# Mutating a minibinder against a PadR family regulator

The target was a PadR family transcriptional regulator from Streptomycetaceae.

Target sequence: MEETSAPRAQWLRGVLDMCLLALMAEAPIYGYEMAVRLGEVGLDVADGSIYPALARLRKRQLVEVERRTGGGGPARTYYRPSAAGFQMLRSWTRDWNEFATSIGSIVTRTAGKES

Starting binder sequence: GPKDLVREISFMIYGALVYLNAIDPDDPAVEEQLEEISLNLKYIARLIKKVPEADMKKVRKLAEDLIRQVEEKAAPYRERFEEAIREVREALRR

The two are predicted to dock like this:
């Protein structure tokens, strides 16, 4: 039985908005492609999780949208960070790095296996 | 693969529902919200045409629920979605 780890799914829900904003910052991207990109790095996203996160980011004015034809079909909505979105991403990234370092200092010490 | 296609359809359906539930007639961006729903419906119809028969049960249930909610929640904009809804219904008849 192959399934996503429950702790990872819980952790992702707490940082999903940051992850989506980071993906957009690399290049304009549409919603389903975000889910694919997260899956490629092992971050399994529950069905329907991405669009509520995009709605939160849009309501906070952290993203901008544009419509582009992305492969010969009807136009899709692409997302990119707004100016405030780039500022928020920098702040979130800094806070996350500090948080992850703090957690790592605890779990690495208790793991004791660094050979 | 077929599982990736059903996953994409599910994703697009939930996305359309998010925009549908966010419609605000007084929002200056209401036309963009309506366009998102229409774009999603048309893409969903296109993807459904590629779904193998074995996977159609889940897809049909999700798509029919989406159509019902669009017709109920976006009634003032009915004409905007008639063509897109027709495309989805036609794709489901395969």
């Amino acid at each position: 039985m192959e399934e996503t780890s429950a702790p990872r799914a819980q952790w992702l829900r707490g940082v999903l908005d940051m992850c989506l904003l980071a993906l957009m910052a690399e290049a304009p991207i549409y919603g389903y492609e975000m889910a694919v990109r997260l899956g490629e790095v092992g971050l399994d996203v529950a069905d329907g999780s991405i669009y509520p996160a995009l709605a939160r980011l849009r309501k906070r004015q952290l993203v901008e949208v544009e419509r582009r034809t992305g492969g010969g079909g009807p136009a899709r909505t692409y997302y990119r960070p707004s100016a405030a979105g780039f500022q928020m991403l920098r702040s979130w990234t800094r806070d996350w790095n500090e948080f992850a370092t703090s957690i790592g200092s605890i779990v690495t010490r208790t793991a004791g296996k660094e050979s | 693969g077929p599982k990736d296609l059903v996953r994409e359809i599910s994703f697009m359906i939930y996305g359309a529902l998010v925009y549908l539930n966010a419609i605000d007639p007084d929002d200056p961006a209401v036309e963009e919200q309506l366009e998102e729903i229409s774009l999603n419906l048309k893409y969903i119809a296109r993807l459904i045409k590629k779904v193998p028969e074995a996977d159609m049960k889940k897809v049909r249930k999700l798509a029919e629920d989406l159509i019902r909610q669009v017709e109920e929640k976006a009634a003032p904009y009915r004409e905007r979605f008639e063509e897109a809804i027709r495309e989805v219904r036609e794709a489901l008849r395969r």

Every structure and binding outcome described here was computed rather than measured.

## Mutant 1: E36D

The first mutation modeled was E36D, in the binder's second helix, and it appeared to enhance binding. The starting design could not be placed reliably on the target, whereas the mutant docked with D36 against target R67 and A75, forming a salt bridge to R67. Aspartate keeps glutamate's charge on a shorter side chain, which may have fitted this space better. The mutant became the baseline.

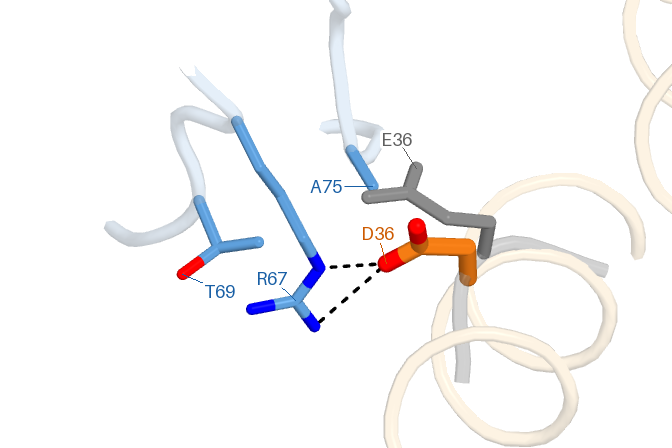
E36D near target R67, T69 and A75, with the old binder laid onto the new pose (old side chain gray, new one orange, target residues blue). Here and below, any dashes link polar atoms that lie close in one sampled model; only those that persist from model to model count as bonds in the text.

## Mutant 2: E8S

Taken on its own, E8S in the first helix was predicted to disfavor binding strongly. Binder E8 had rested against target Y32, and with serine there the model found no convincing complex. Serine probably lacked the reach to cover the aromatic ring, and it also removed a charge. The mutation was dropped.

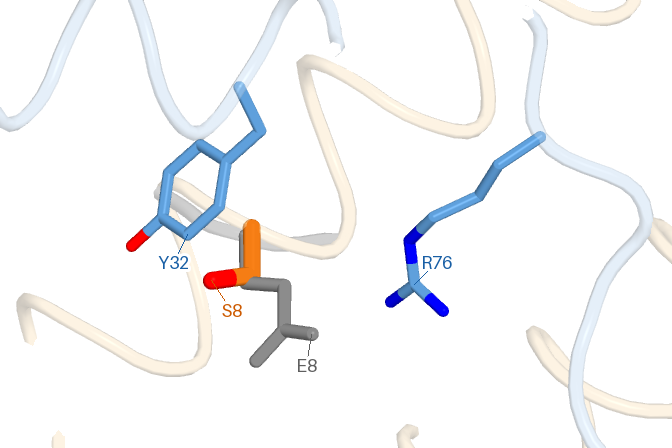
E8S beside target Y32 and R76, with the mutant laid onto the earlier pose.

## Mutant 3: R46M

With R46M in its second helix, the binder was expected to bind less strongly. Binder R46 had made a hydrogen bond to the backbone of target G72, and the mutant had no dependable placement. Methionine's side chain cannot donate such a bond, so a tether to this target loop may have been lost. R46 was retained.

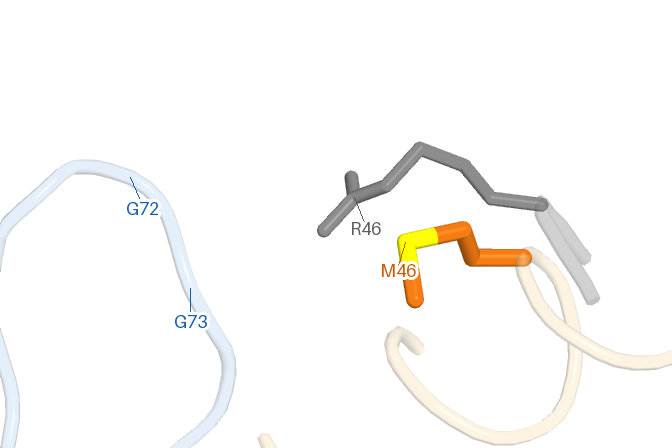
R46M near target G72 and G73.

## Mutant 4: Y19E

In predicted binding, Y19E in the first helix made the binder superior to the baseline. Binder Y19 had hydrogen-bonded to target T77; glutamate kept that bond and added a salt bridge to target R67. Elsewhere, binder E8 gained a salt bridge to target R76 and binder N40 met target A75, while binder E32 lost its packing and salt bridge with R67. An acid at position 19 seemed to suit the positive charge on the target's strands, and Y19E was carried forward with E36D.

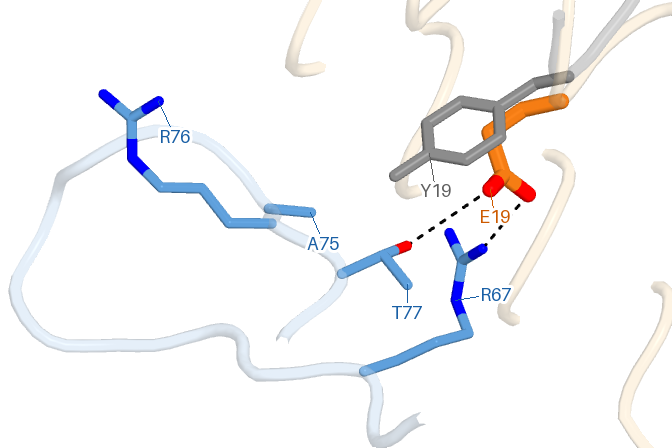
Y19E with target R67, A75, R76 and T77.

## Mutant 5: Q33I

Modeled next was Q33I, in the second helix, and it appeared to leave binding essentially unaffected. Binder Q33 had only grazed target R67, whereas isoleucine lay against it. Binder S10, however, lost its contact with target D47, so gain and loss may have canceled. The baseline was unchanged.

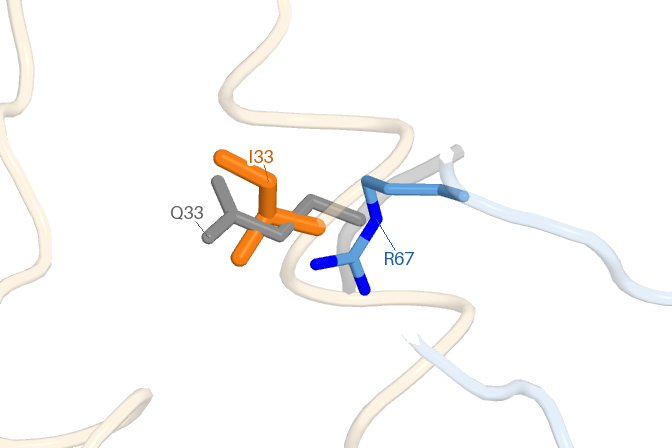
Q33I beside target R67.

## Mutant 6: F11K

By itself, F11K in the first helix appeared to disfavor binding in the model. Binder F11 had nestled among target G31, Y32, A35, D47 and I50. Lysine instead formed a salt bridge with target E40, and the binder sat differently on the target. The new charge pair presumably could not replace an aromatic ring fitted against the target's helices, and F11 was kept.

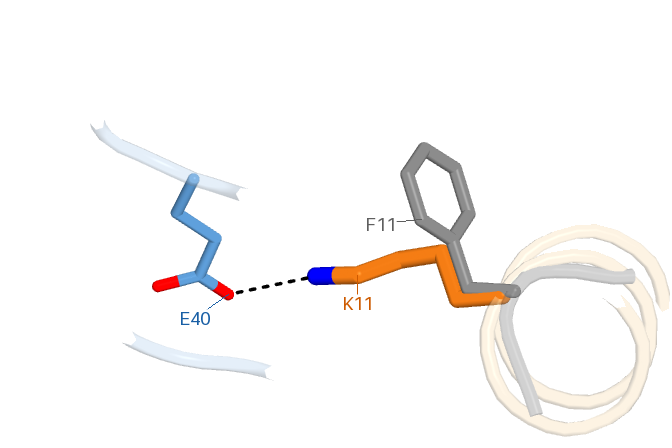
F11K with target E40, the old binder laid onto the new pose.

## Mutant 7: R7M

Carrying R7M in its first helix, the binder was predicted to bind far less strongly. Binder R7 had lain against target Y32 and formed a salt bridge with target D47; the mutant could not be docked with confidence. Methionine preserves much of arginine's length but none of its charge, which suggested that the pairing with D47 mattered. The mutation was discarded.

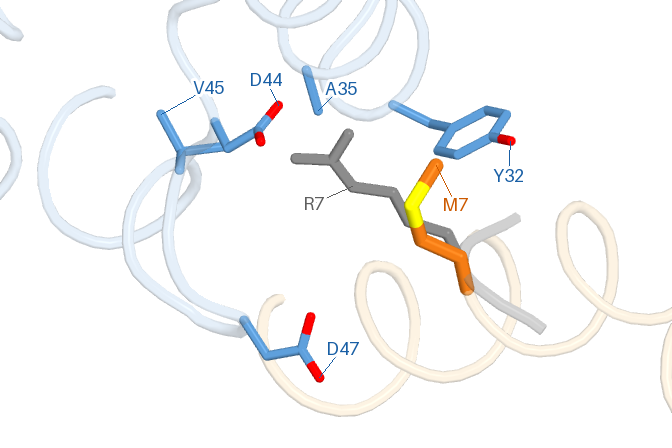
R7M near target Y32, A35, D44, V45 and D47.

## Mutant 8: R7S

For binding the target, R7S made the modeled binder inferior to the baseline. Serine only brushed target Y32 and D47, where arginine had provided packing and a salt bridge. Binder S10 and K58 also lost their contacts with D47, although binder E32 and Y43 gained contacts with target R67 and G73, respectively. The missing charge again seemed costly, but the contacts did not explain why serine fared less badly than methionine. R7 stayed.

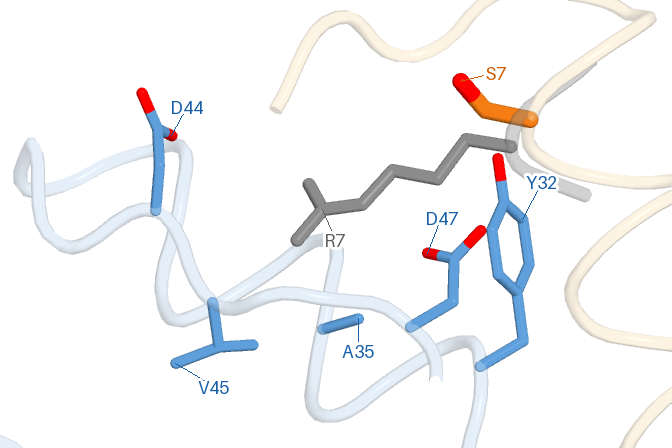
R7S near target Y32, A35, D44, V45 and D47.

## Mutant 9: M12S/E19K

The first-helix pair M12S/E19K was modeled, and it appeared to impair binding severely. Binder M12 had touched target P74, and binder E19 had bonded to target R67 and T77. No reliable complex remained. Lysine may have been repelled by R67, and serine offered less nonpolar surface to P74, but the two effects could not be separated. Neither mutation was kept.

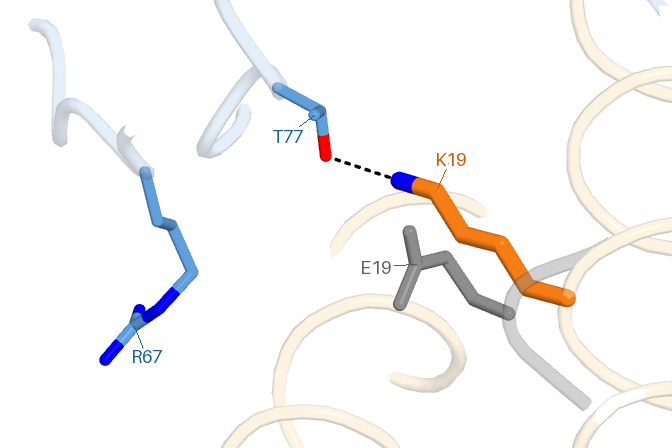
E19K with target R67 and T77.

## Mutant 10: Q33I/L39I

Taken together, the second-helix mutations Q33I/L39I were predicted to favor binding. Binder I33 again made fuller contact with target R67 than glutamine had. Binder L39 had leaned on target P74, whereas I39 lightly touched target T69, G73, P74 and A75. Because Q33I alone had been neutral on the same baseline, the gain probably came from L39I or from the combination. Isoleucine branches closer to the backbone than leucine, a shape that may have suited this target loop. Both mutations entered the baseline.

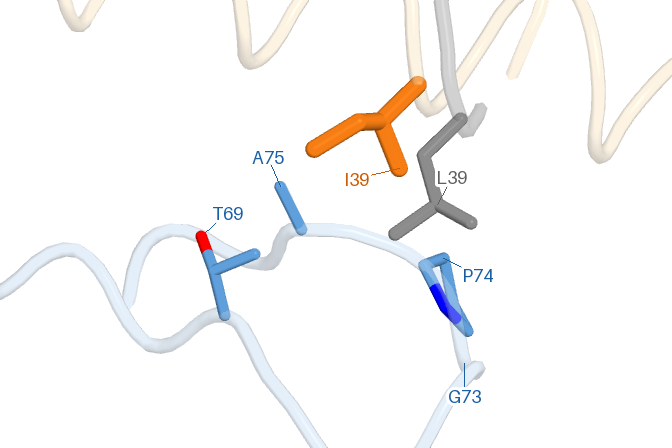
L39I beside target T69, G73, P74 and A75.

## Mutant 11: E8F

With E8F, the binder was expected to bind much less strongly. Binder E8 had both contacted target Y32 and formed a salt bridge with target R76, and phenylalanine left the binder without a credible placement. Since a small polar residue and a large aromatic one had both fared poorly here, glutamate's combination of reach and negative charge seemed important. E8 was retained.

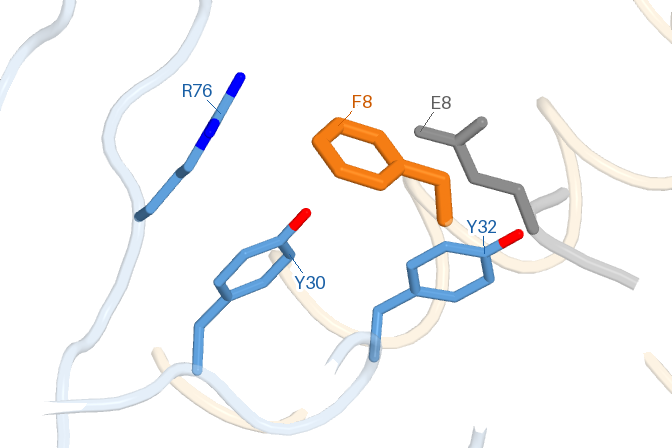
E8F near target Y30, Y32 and R76.

## Mutant 12: R7A

In computed binding, R7A left the binder inferior to the baseline. Binder R7 had contacted target Y32, paired with target D47 and hydrogen-bonded to the backbone of target V45. Alanine kept only a glancing contact with Y32, and binder F11 exchanged its contact with D47 for one with target Y51. Every replacement tried for R7 had removed the positive charge and lost ground, consistent with a role for the salt bridge. The baseline stood.

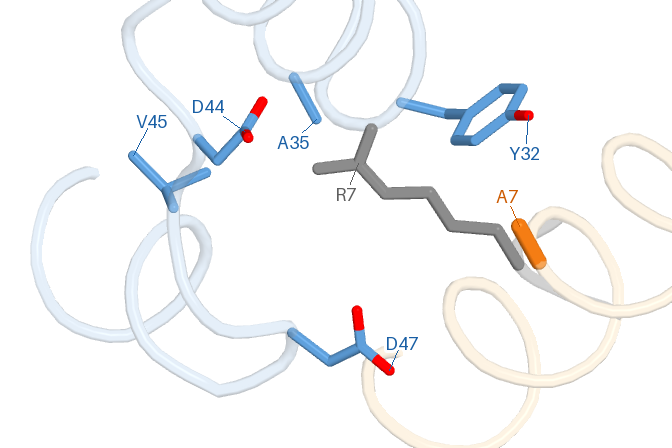
R7A near target Y32, A35, D44, V45 and D47.

## Mutant 13: D4E/D36V

The modeled change was D4E/D36V, affecting the first and second helices, and it appeared to enhance binding. Binder D4 had made a backbone hydrogen bond to target Y32, which E4 scarcely reached. Binder V36 gave up aspartate's salt bridge to target R67 and hydrogen bond to target T69, and rested against target R67 and A75.

Binder R7, F11 and E19 gained packing against target D47, Y51 and R67, respectively. Meanwhile, binder R7 and S10 lost their hydrogen bonds to target V45 and D47, and binder E8 lost its packing with Y32. With E19 already paired to R67, position 36 may have been more useful as a nonpolar surface, although neither mutation was tested alone. Both were carried forward.

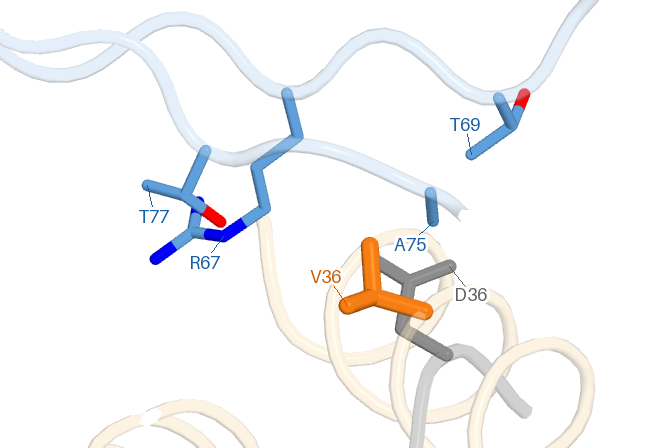
D36V with target R67, T69, A75 and T77.

## Mutant 14: F11K/N40Q

As a pair, F11K/N40Q was predicted to disfavor binding heavily. Binder F11 had been surrounded by target G31, Y32, A35, D47, I50 and Y51, while binder N40, in the second helix, had touched target A75 and hydrogen-bonded to its backbone. The mutant yielded no trustworthy arrangement. F11K had been harmful on an earlier baseline and probably contributed; the longer glutamine may also have disturbed the backbone bond. Both were rejected.

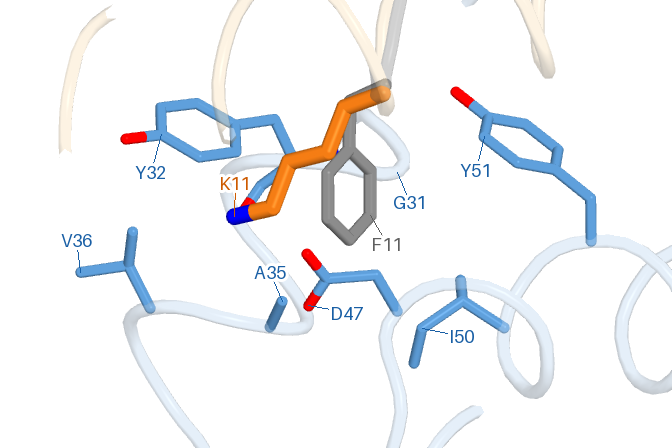
F11K among target G31, Y32, A35, D47, I50 and Y51, with the mutant laid onto the earlier pose.

## Mutant 15: V18A

Given V18A in its first helix, the binder was predicted to bind more strongly. Alanine lay against target Y51, as valine had, while binder F11 lost its contact with that tyrosine. These contacts did not explain the gain. Alanine favors helices more than valine does, and its smaller size may also have eased the fit against the ring. V18A joined the baseline.

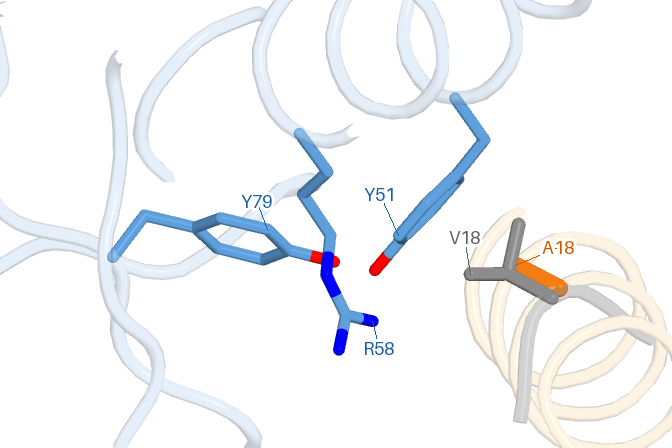
V18A near target Y51, R58 and Y79.

## Mutant 16: E19Q

In terms of predicted binding, E19Q put the binder below the baseline. Glutamine hydrogen-bonded to target R67 and T77 but lacked glutamate's salt bridge and packing with R67. Elsewhere, binder S10 and K58 gained contacts with target D47, and binder R46 bonded to the backbone of target G72. Binder R7, E35 and I39 lost packing against target D47, T69 and A75, respectively. Since glutamine is nearly the same size as glutamate, the result pointed to the value of the charge. E19 was kept.

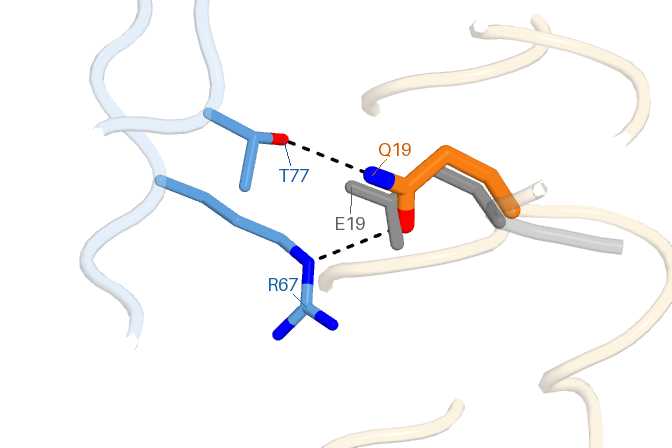
E19Q with target R67 and T77.

## Mutant 17: E19Y/I39L

The double mutation E19Y/I39L restored two starting residues, and in the model it appeared to impair binding greatly. Binder Y19 lay against target R67 and T77 and kept the hydrogen bond to T77, but the salt bridge was gone. Binder L39 merely skimmed target T69 and A75, whereas I39 had fitted against both and against target P74. Binder I33 and E35 lost contact with R67 and T69, respectively, though binder M12 gained contact with P74. The result agreed with mutants 4 and 10 without showing which reversal cost more. Neither was adopted.

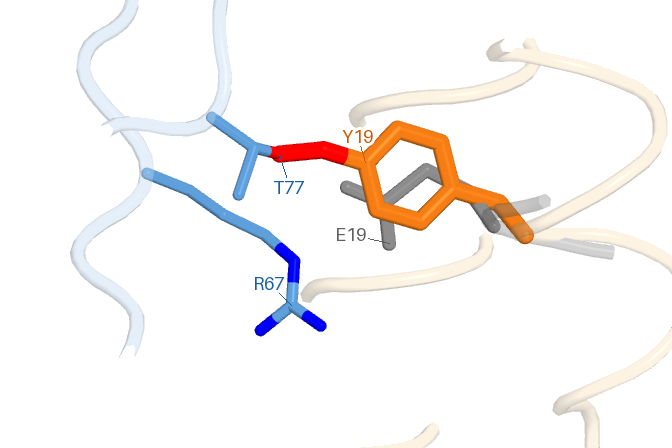
E19Y with target R67 and T77.

## Mutant 18: G15I

On its own, G15I in the first helix was computed to disfavor binding sharply. Binder G15 had hardly met target Y51, and isoleucine made fuller contact with it, so lost contacts did not account for the result. A bulky, branched side chain may have crowded a place where the helix needed to lie close to the target. G15 was retained.

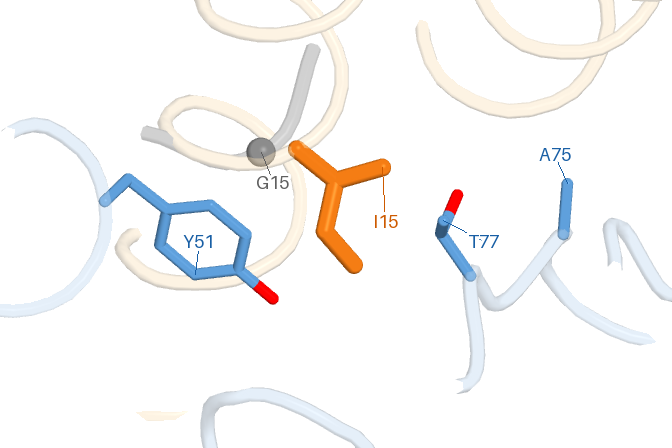
G15I near target Y51, A75 and T77.

## The resulting design and the target's preferences

The best design was mutant 15, which carried D4E/V18A/Y19E/Q33I/E36V/L39I relative to the start. Its predicted binding was far better than that of the starting binder, and its interface was modeled with confidence.

Final binder sequence: GPKELVREISFMIYGALAELNAIDPDDPAVEEILEVISINLKYIARLIKKVPEADMKKVRKLAEDLIRQVEEKAAPYRERFEEAIREVREALRR

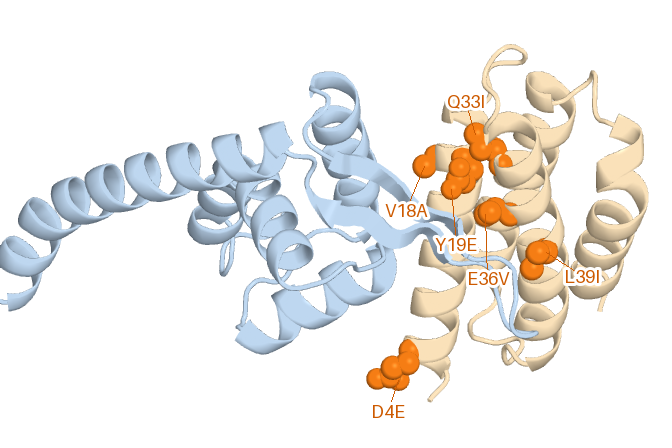
The final complex, with the target pale blue, the binder pale orange and side chains that differ from the start as orange spheres.

On the binder's first helix, the predictions favored arginine at position 7 to pair with target D47, glutamate at 8 beside target Y32, and phenylalanine at 11 against target G31, Y32, A35, D47 and I50. Facing target Y51, they favored small residues, glycine at 15 and alanine at 18. Position 19 did best as glutamate, engaging both R67 and T77 of the target.

On the second helix, the favored combination placed branched nonpolar residues, I33, V36 and I39, against target R67, T69, P74 and A75, although each was adopted as part of a double mutation. Binder N40 bonded to the backbone of target A75, and arginine was preferred to methionine at binder position 46. Binder Y14, E32, E35 and Y43 also lined the interface but were never varied.

The predictions argued against removing the binder's charges at positions 7, 8 and 19, replacing the aromatic ring at 11 with lysine, or adding bulk at 15.